# Side-chain replacements in a minibinder against chorismate mutase

The target is chorismate mutase.

Target sequence: MKAPSQCRSMTELRQGIDALDRQIVALLRQRQDYIDRAIQLKPAEGLPARIDARVSEVIANVRASALARGLDPDLAASLWRSLIEWSIAREQAELGAGEAGTAAAEPPAIPFPGRPEA

Starting binder: SLEERELRESAYRVRENLIEAAEEIREDGSVRAAKQLLELLRDTVGEWQYLARGSAENRQFVKDIAEELFGRIRGVLAEVEARNAQ

Modelled complex:
């Protein structure tokens, strides 16, 4: 894939963008797999699909990462809002369709998948 | 208390990400990026202060973490500003 400064035509530029888009889709599919795993883990841990503190955290993290890498942080926030809302809707559709999560009368615990380190 | 425990754990994860971003900006960032990171920190601390308002322990936690982060990020801004003054 040619660097942007080395592209000599829109055809070459478009090839670069298309290659990046394929890589982005592959990473988004990996992200989707984690969301699907969360559907399995959340009922056992008494967690709802939407956790507002986590939503705020993810947006702050992607804005900070964008700033560090010279990406427009407002673009990053807009993209991740869409990803997050889609993810929550996917979780709610599966958790609302399943009856296993309603059998637990326990107060929600706040589990987390261990301590992620940067 | 669910929200309170989530606050502390969430704040530690955000702190790690902010420190990483601050170091990247210190090395290769612009004055604009440093100012925007400081603005993001101010907004983030505001959210933490609101969520911590019902717990003296969490208010102290937020005060301590915010003081550390403001010190780091203001230092990065000053360094980047000095670099751009040349």
């Amino acid at each position: 894939m040619k660097a942007p400064s080395q592209c000599r035509s829109m055809t070459e530029l478009r090839q670069g963008i298309d290659a990046l888009d394929r890589q982005i889709v592959a990473l988004l599919r990996q992200r989707q797999d984690y969301i699907d795993r969360a559907i399995q883990l959340k009922p056992a841990e008494g967690l709802p699909a939407r956790i507002d503190a986590r939503v705020s955290e993810v947006i702050a993290n992607v804005r900070a990462s964008a700033l560090a890498r010279g990406l427009d942080p407002d673009l990053a926030a807009s993209l991740w809002r869409s990803l997050i809302e889609w993810s929550i809707a996917r979780e709610q559709a599966e958790l609302g369709a399943g009856e296993a999560g309603t059998a637990a009368a326990e107060p929600p615990a706040i589990p987390f998948p261990g301590r992620p380190e940067a | 208390s669910l929200e309170e425990r989530e606050l502390r754990e969430s704040a530690y994860r955000v702190r790690e990400n902010l420190i990483e971003a601050a170091e990247e900006i210190r090395e290769d960032g612009s004055v604009r990026a440093a100012k925007q990171l400081l603005e993001l920190l101010r907004d983030t601390v505001g959210e933490w202060q609101y969520l911590a308002r019902g717990s003296a322990e969490n208010r102290q936690f937020v005060k301590d973490i915010a003081e550390e982060l403001f010190g780091r990020i203001r230092g990065v801004l000053a360094e980047v500003e000095a670099r751009n003054a040349q």

All structures are computed, and every effect on binding is judged from those models rather than measured.

## The binder's first two helices

As a result of A21→S in binder helix 1, predicted affinity holds about level. A21 rests against target A64, and serine keeps that contact while adding a hydrogen bond to the A64 backbone. The bond may only repay the cost of removing water from the hydroxyl. The starting design remains the incumbent, the best design so far.

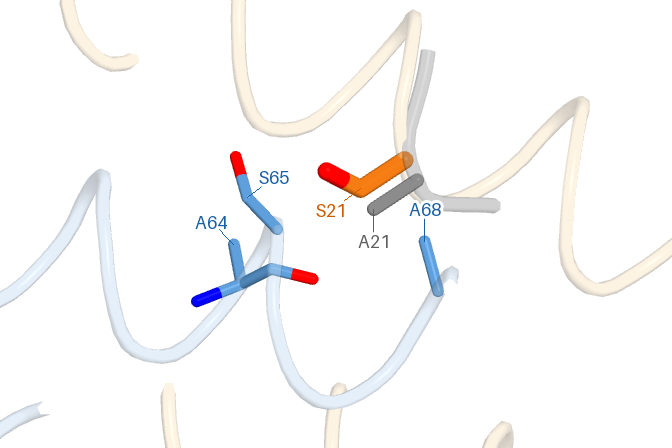
A21→S beside target A64, S65 and A68, with the old side chain gray, the new one orange and target residues blue. Dashes in these pictures mark polar contacts in a single prediction; some don't hold up in repeat predictions, and the text doesn't count them.

Introducing R13→H in helix 1 gives a decline in predicted binding. R13 lies against target E57 and forms a salt bridge with it, despite the like charge of target R54 nearby. The histidine variant cannot be placed reliably on the target, plausibly because a shorter, mostly neutral side chain cannot sustain that bridge. R13 stays.

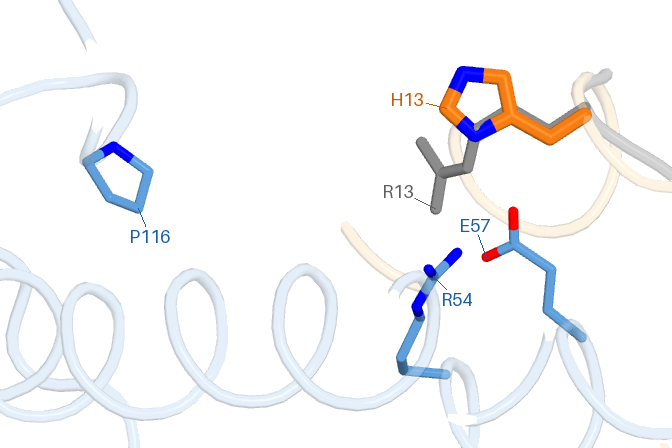
R13→H with target R54, E57 and P116.

Against the incumbent, A33→Y in helix 2 is predicted to make a poorer binder. A33 only grazes target L67. A rigid aromatic ring may fit badly here, but the variant's binding geometry is too uncertain to confirm this, and it is dropped.

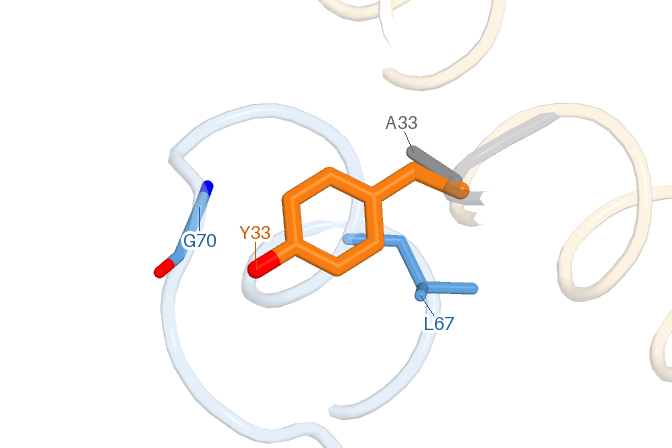
A33→Y near target L67 and G70, with the variant laid onto the earlier design's pose.

In the E24→M variant, modelled recognition of the target is improved over the incumbent. On helix 1, E24 touches target A68, whereas methionine lies against both A68 and R69. Its flexible, nonpolar chain probably suits the alanine methyl group and the hydrocarbon stem of the arginine. This variant becomes the incumbent.

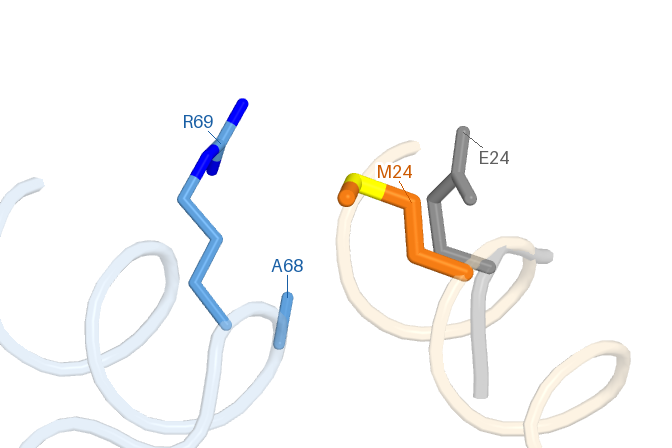
E24→M near target A68 and R69, with the old binder laid onto the new pose.

The binder with Y50→E in helix 2 roughly matches the incumbent in predicted binding. Neither tyrosine nor glutamate makes a consistent contact with the target, which likely explains why so large a chemical change matters so little. Y50 is retained.

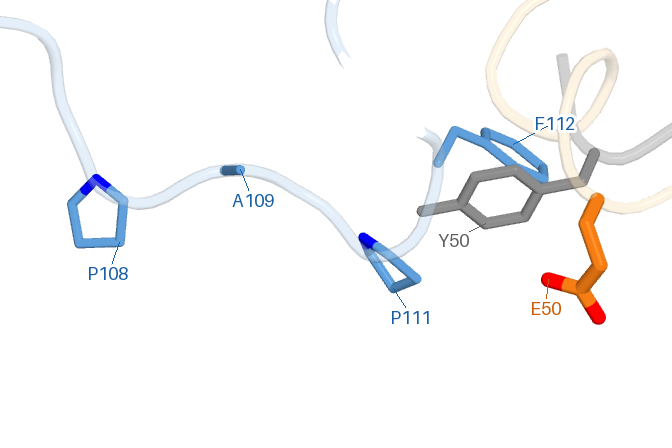
Y50→E with target P108, A109, P111 and F112.

## Helix 1 opposite target E57

The next variant carries R13→L and is predicted to bind far more weakly than the incumbent. Leucine cannot form arginine's salt bridge to target E57, and no dependable complex emerges. Any relief from repulsion by target R54 appears too small to compensate, and R13 is kept.

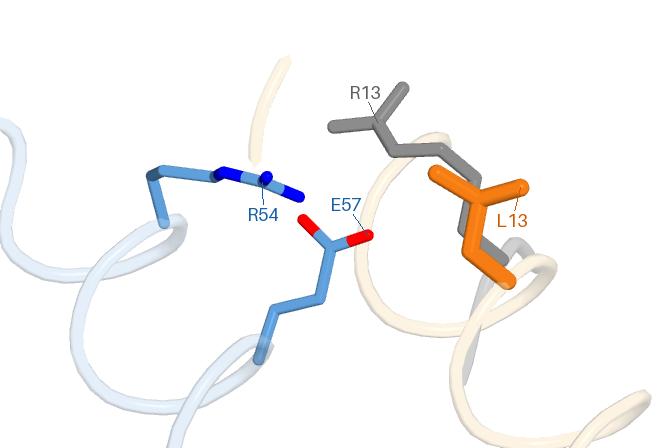
R13→L with target R54 and E57.

As a result of S10→Y, computed affinity decreases. In the incumbent, S10 hydrogen-bonds to target E57 and to the backbone of target A53. Tyrosine loses both bonds and instead leans on target A53, R54 and E57, while binder E47 gains a hydrogen bond to target S56. Serine's close polar contacts seem to be worth more than these gains, and it stays.

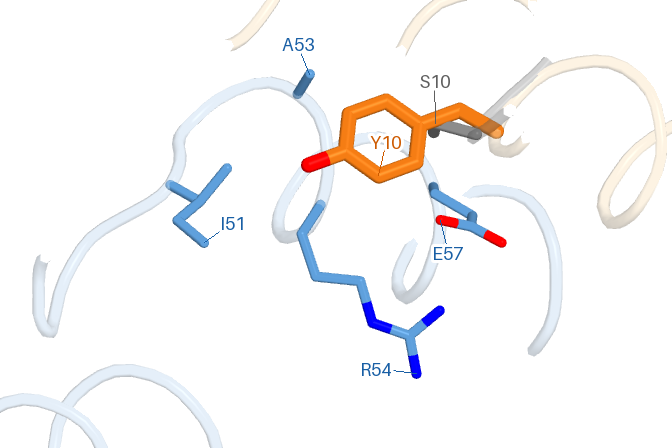
S10→Y with target I51, A53, R54 and E57.

Introducing R13→D brings a decline in modelled binding. Aspartate still touches target E57, but like charges now meet where the salt bridge was. Binder V14 gains contact with target A60, yet binder N17 loses its bond to the target N61 backbone, and binder I25 and L37 part from target L67 and A64, respectively. Repulsion may shift the binder as a whole. The incumbent stands.

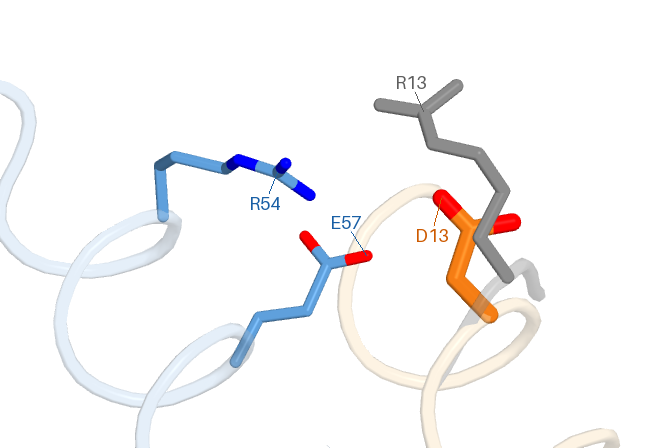
R13→D with target R54 and E57.

## The patches around target L67 and E57

Against the incumbent, L40→I in helix 2 is predicted to make a better binder. Leucine contacts target R63 and A64, and isoleucine contacts R63 and L67. Elsewhere, binder D43 gains a salt bridge to target R63, binder A33 settles against target L67, and binder S10 packs against target A53. Branching closer to the backbone may seat the helices more snugly. I40 is carried forward.

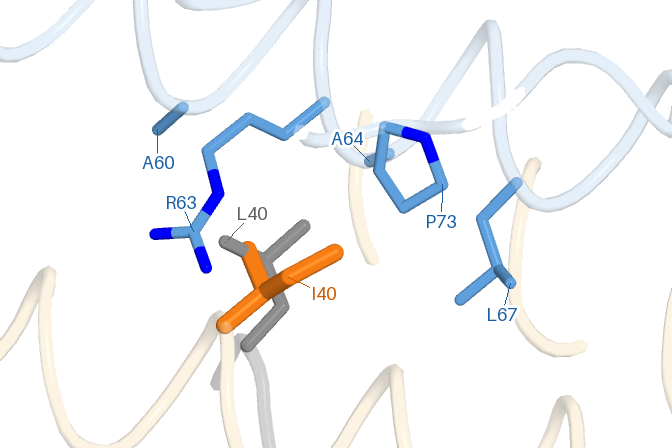
L40→I with target A60, R63, A64, L67 and P73.

In the S10→D variant, predicted recognition of the target is far poorer than in the incumbent. On helix 1, serine both touches and hydrogen-bonds to target A53 and E57. With aspartate, the binder has no trustworthy placement. A negative charge beside target E57 is a likely cause, and the replacement is discarded.

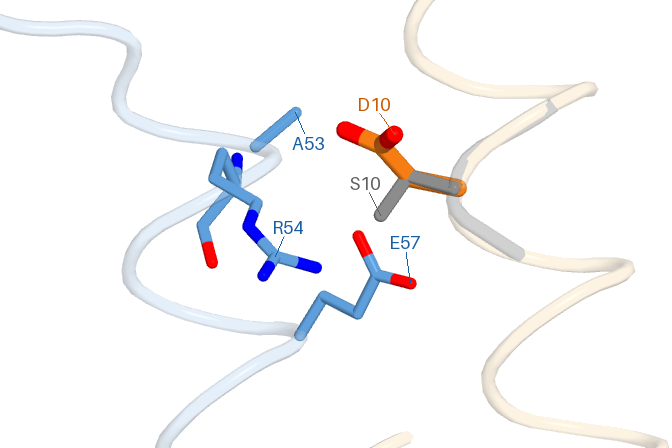
S10→D with target A53, R54 and E57.

The binder with L37→V in helix 2 is predicted to underperform the incumbent by a wide margin. Leucine spans target A64 and L67, but the shorter valine reaches only L67. Binder A33 and I40 also lose target L67, and binder M24 loses target R69, although binder E6 picks up target I51. Leucine's reach appears to support the surrounding packing, and L37 stays.

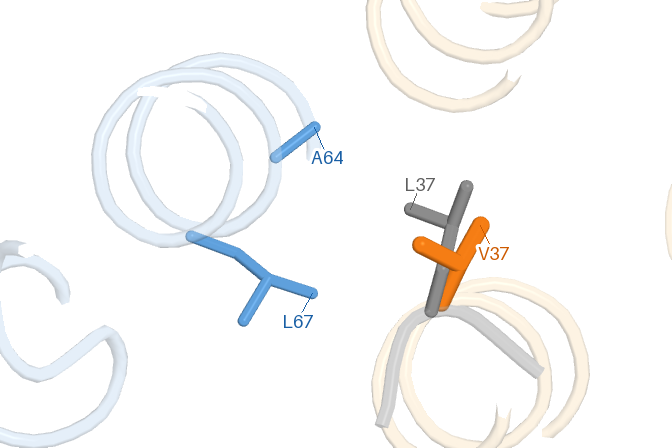
L37→V with target A64 and L67.

A33→K in helix 2 comes next, and this variant is predicted to bind far more strongly than the incumbent. Lysine rests against target L67, as alanine does, and binder L7 gains contact with target A53. These contacts do not explain so large a gain. Lysine's flexible stem may cover L67 in a way that tyrosine's ring cannot, though the two are tested in different backgrounds. K33 joins the incumbent.

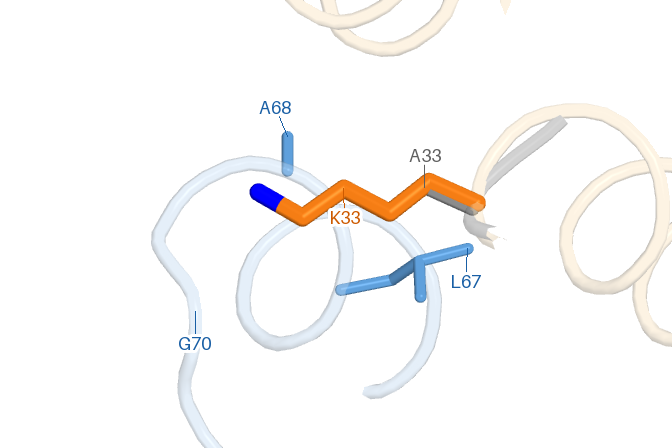
A33→K with target L67, A68 and G70.

## Helix 3 and the contact face of helix 1

As a result of Q60→R in helix 3, predicted affinity is essentially unchanged. Neither side chain engages the target consistently, so the added charge presumably has no partner there. Q60 is retained.

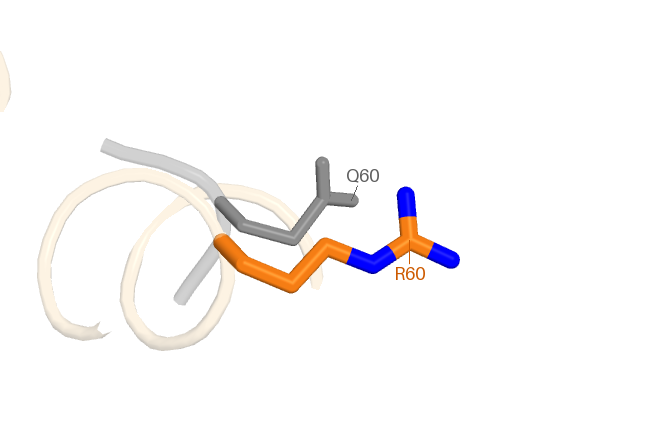
Q60→R, with no target residue close enough to be drawn.

Introducing M24→E, which restores the starting residue on helix 1, gives a decline in expected binding. Glutamate keeps the contact with target A68 and trades packing against target R69 for a salt bridge. Binder N17 also loses its hydrogen bond to the target N61 backbone. Nonpolar packing seems more useful here than a charge pair that must compete with water, and M24 stays.

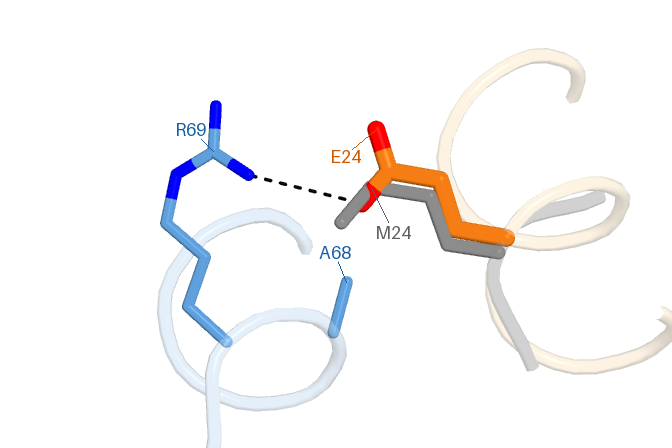
M24→E with target A68 and R69.

Against the incumbent, L18→F in helix 1 is predicted to yield a better binder. Leucine only brushes target A64, while phenylalanine lies across A60 and A64. Binder N17 adds a hydrogen bond to target S65, and binder I40 reaches target P73. The small alanines probably leave room that the broad ring fills. This variant becomes the incumbent.

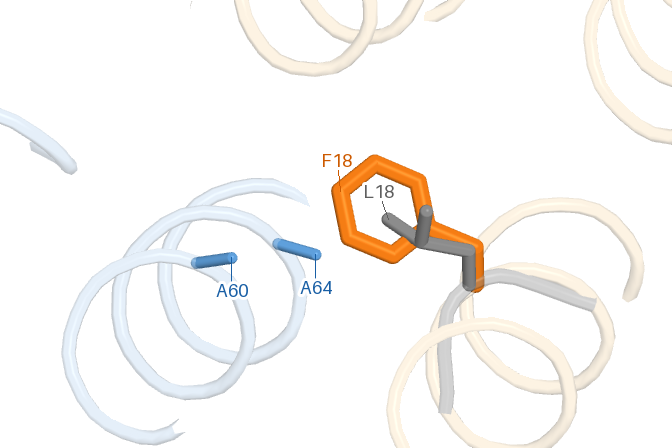
L18→F with target A60 and A64.

In the R13→V variant, modelled recognition of the target is poorer than in the incumbent. Valine touches target E57 without arginine's salt bridge, and binder N17 loses its bond to target S65. As with histidine, leucine and aspartate, the lack of a long, positive side chain is the simplest explanation. R13 is kept.

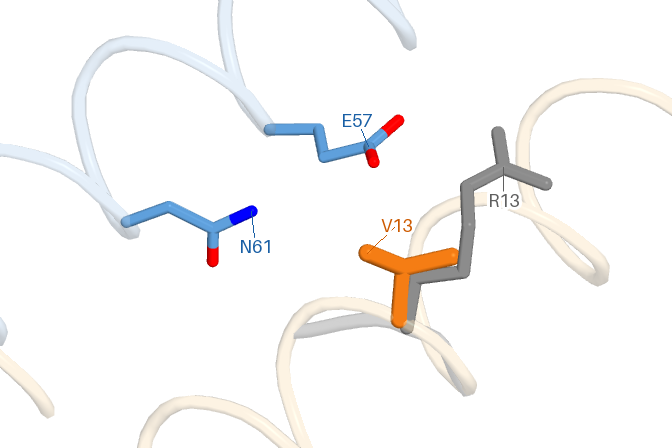
R13→V near target E57 and N61, with the old binder laid onto the new pose.

## The whole interface

The best design overall combines L18→F, E24→M, A33→K and L40→I. It is predicted to bind far better than the starting design, and its interface is modelled with confidence.

Final binder: SLEERELRESAYRVRENFIEAAEMIREDGSVRKAKQLLEILRDTVGEWQYLARGSAENRQFVKDIAEELFGRIRGVLAEVEARNAQ

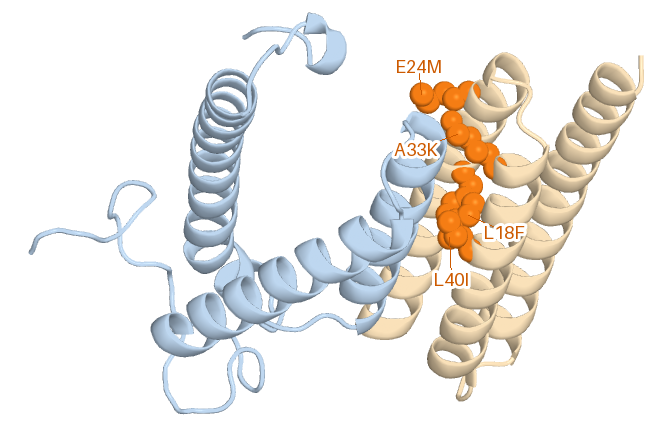
The final complex, with the target pale blue, the binder pale orange and side chains that differ from the start as orange spheres.

Around target A53 and E57, the predictions favor precise polar partners: a small hydrogen-bonding serine at binder position 10 and a salt-bridging arginine at 13. Further along helix 1, binder N17 hydrogen-bonds to target N61 and S65, although no variant tests it directly.

Across target A60, A64, L67 and A68, the predictions favor well-fitted hydrocarbon surfaces. On the binder these are an aromatic ring at 18, methionine at 24, the flexible chain of lysine at 33, leucine at 37 and isoleucine at 40. Binder E20 and D43, also never varied, flank this patch with salt bridges to target R69 and R63, respectively.

The replacements tried at binder positions 21, 50 and 60 make little predicted difference. Those to avoid, on the computed evidence, are aspartate at 10 or 13, neutral substitutes for R13, tyrosine at 10 or 33, glutamate at 24 and the shorter valine at 37.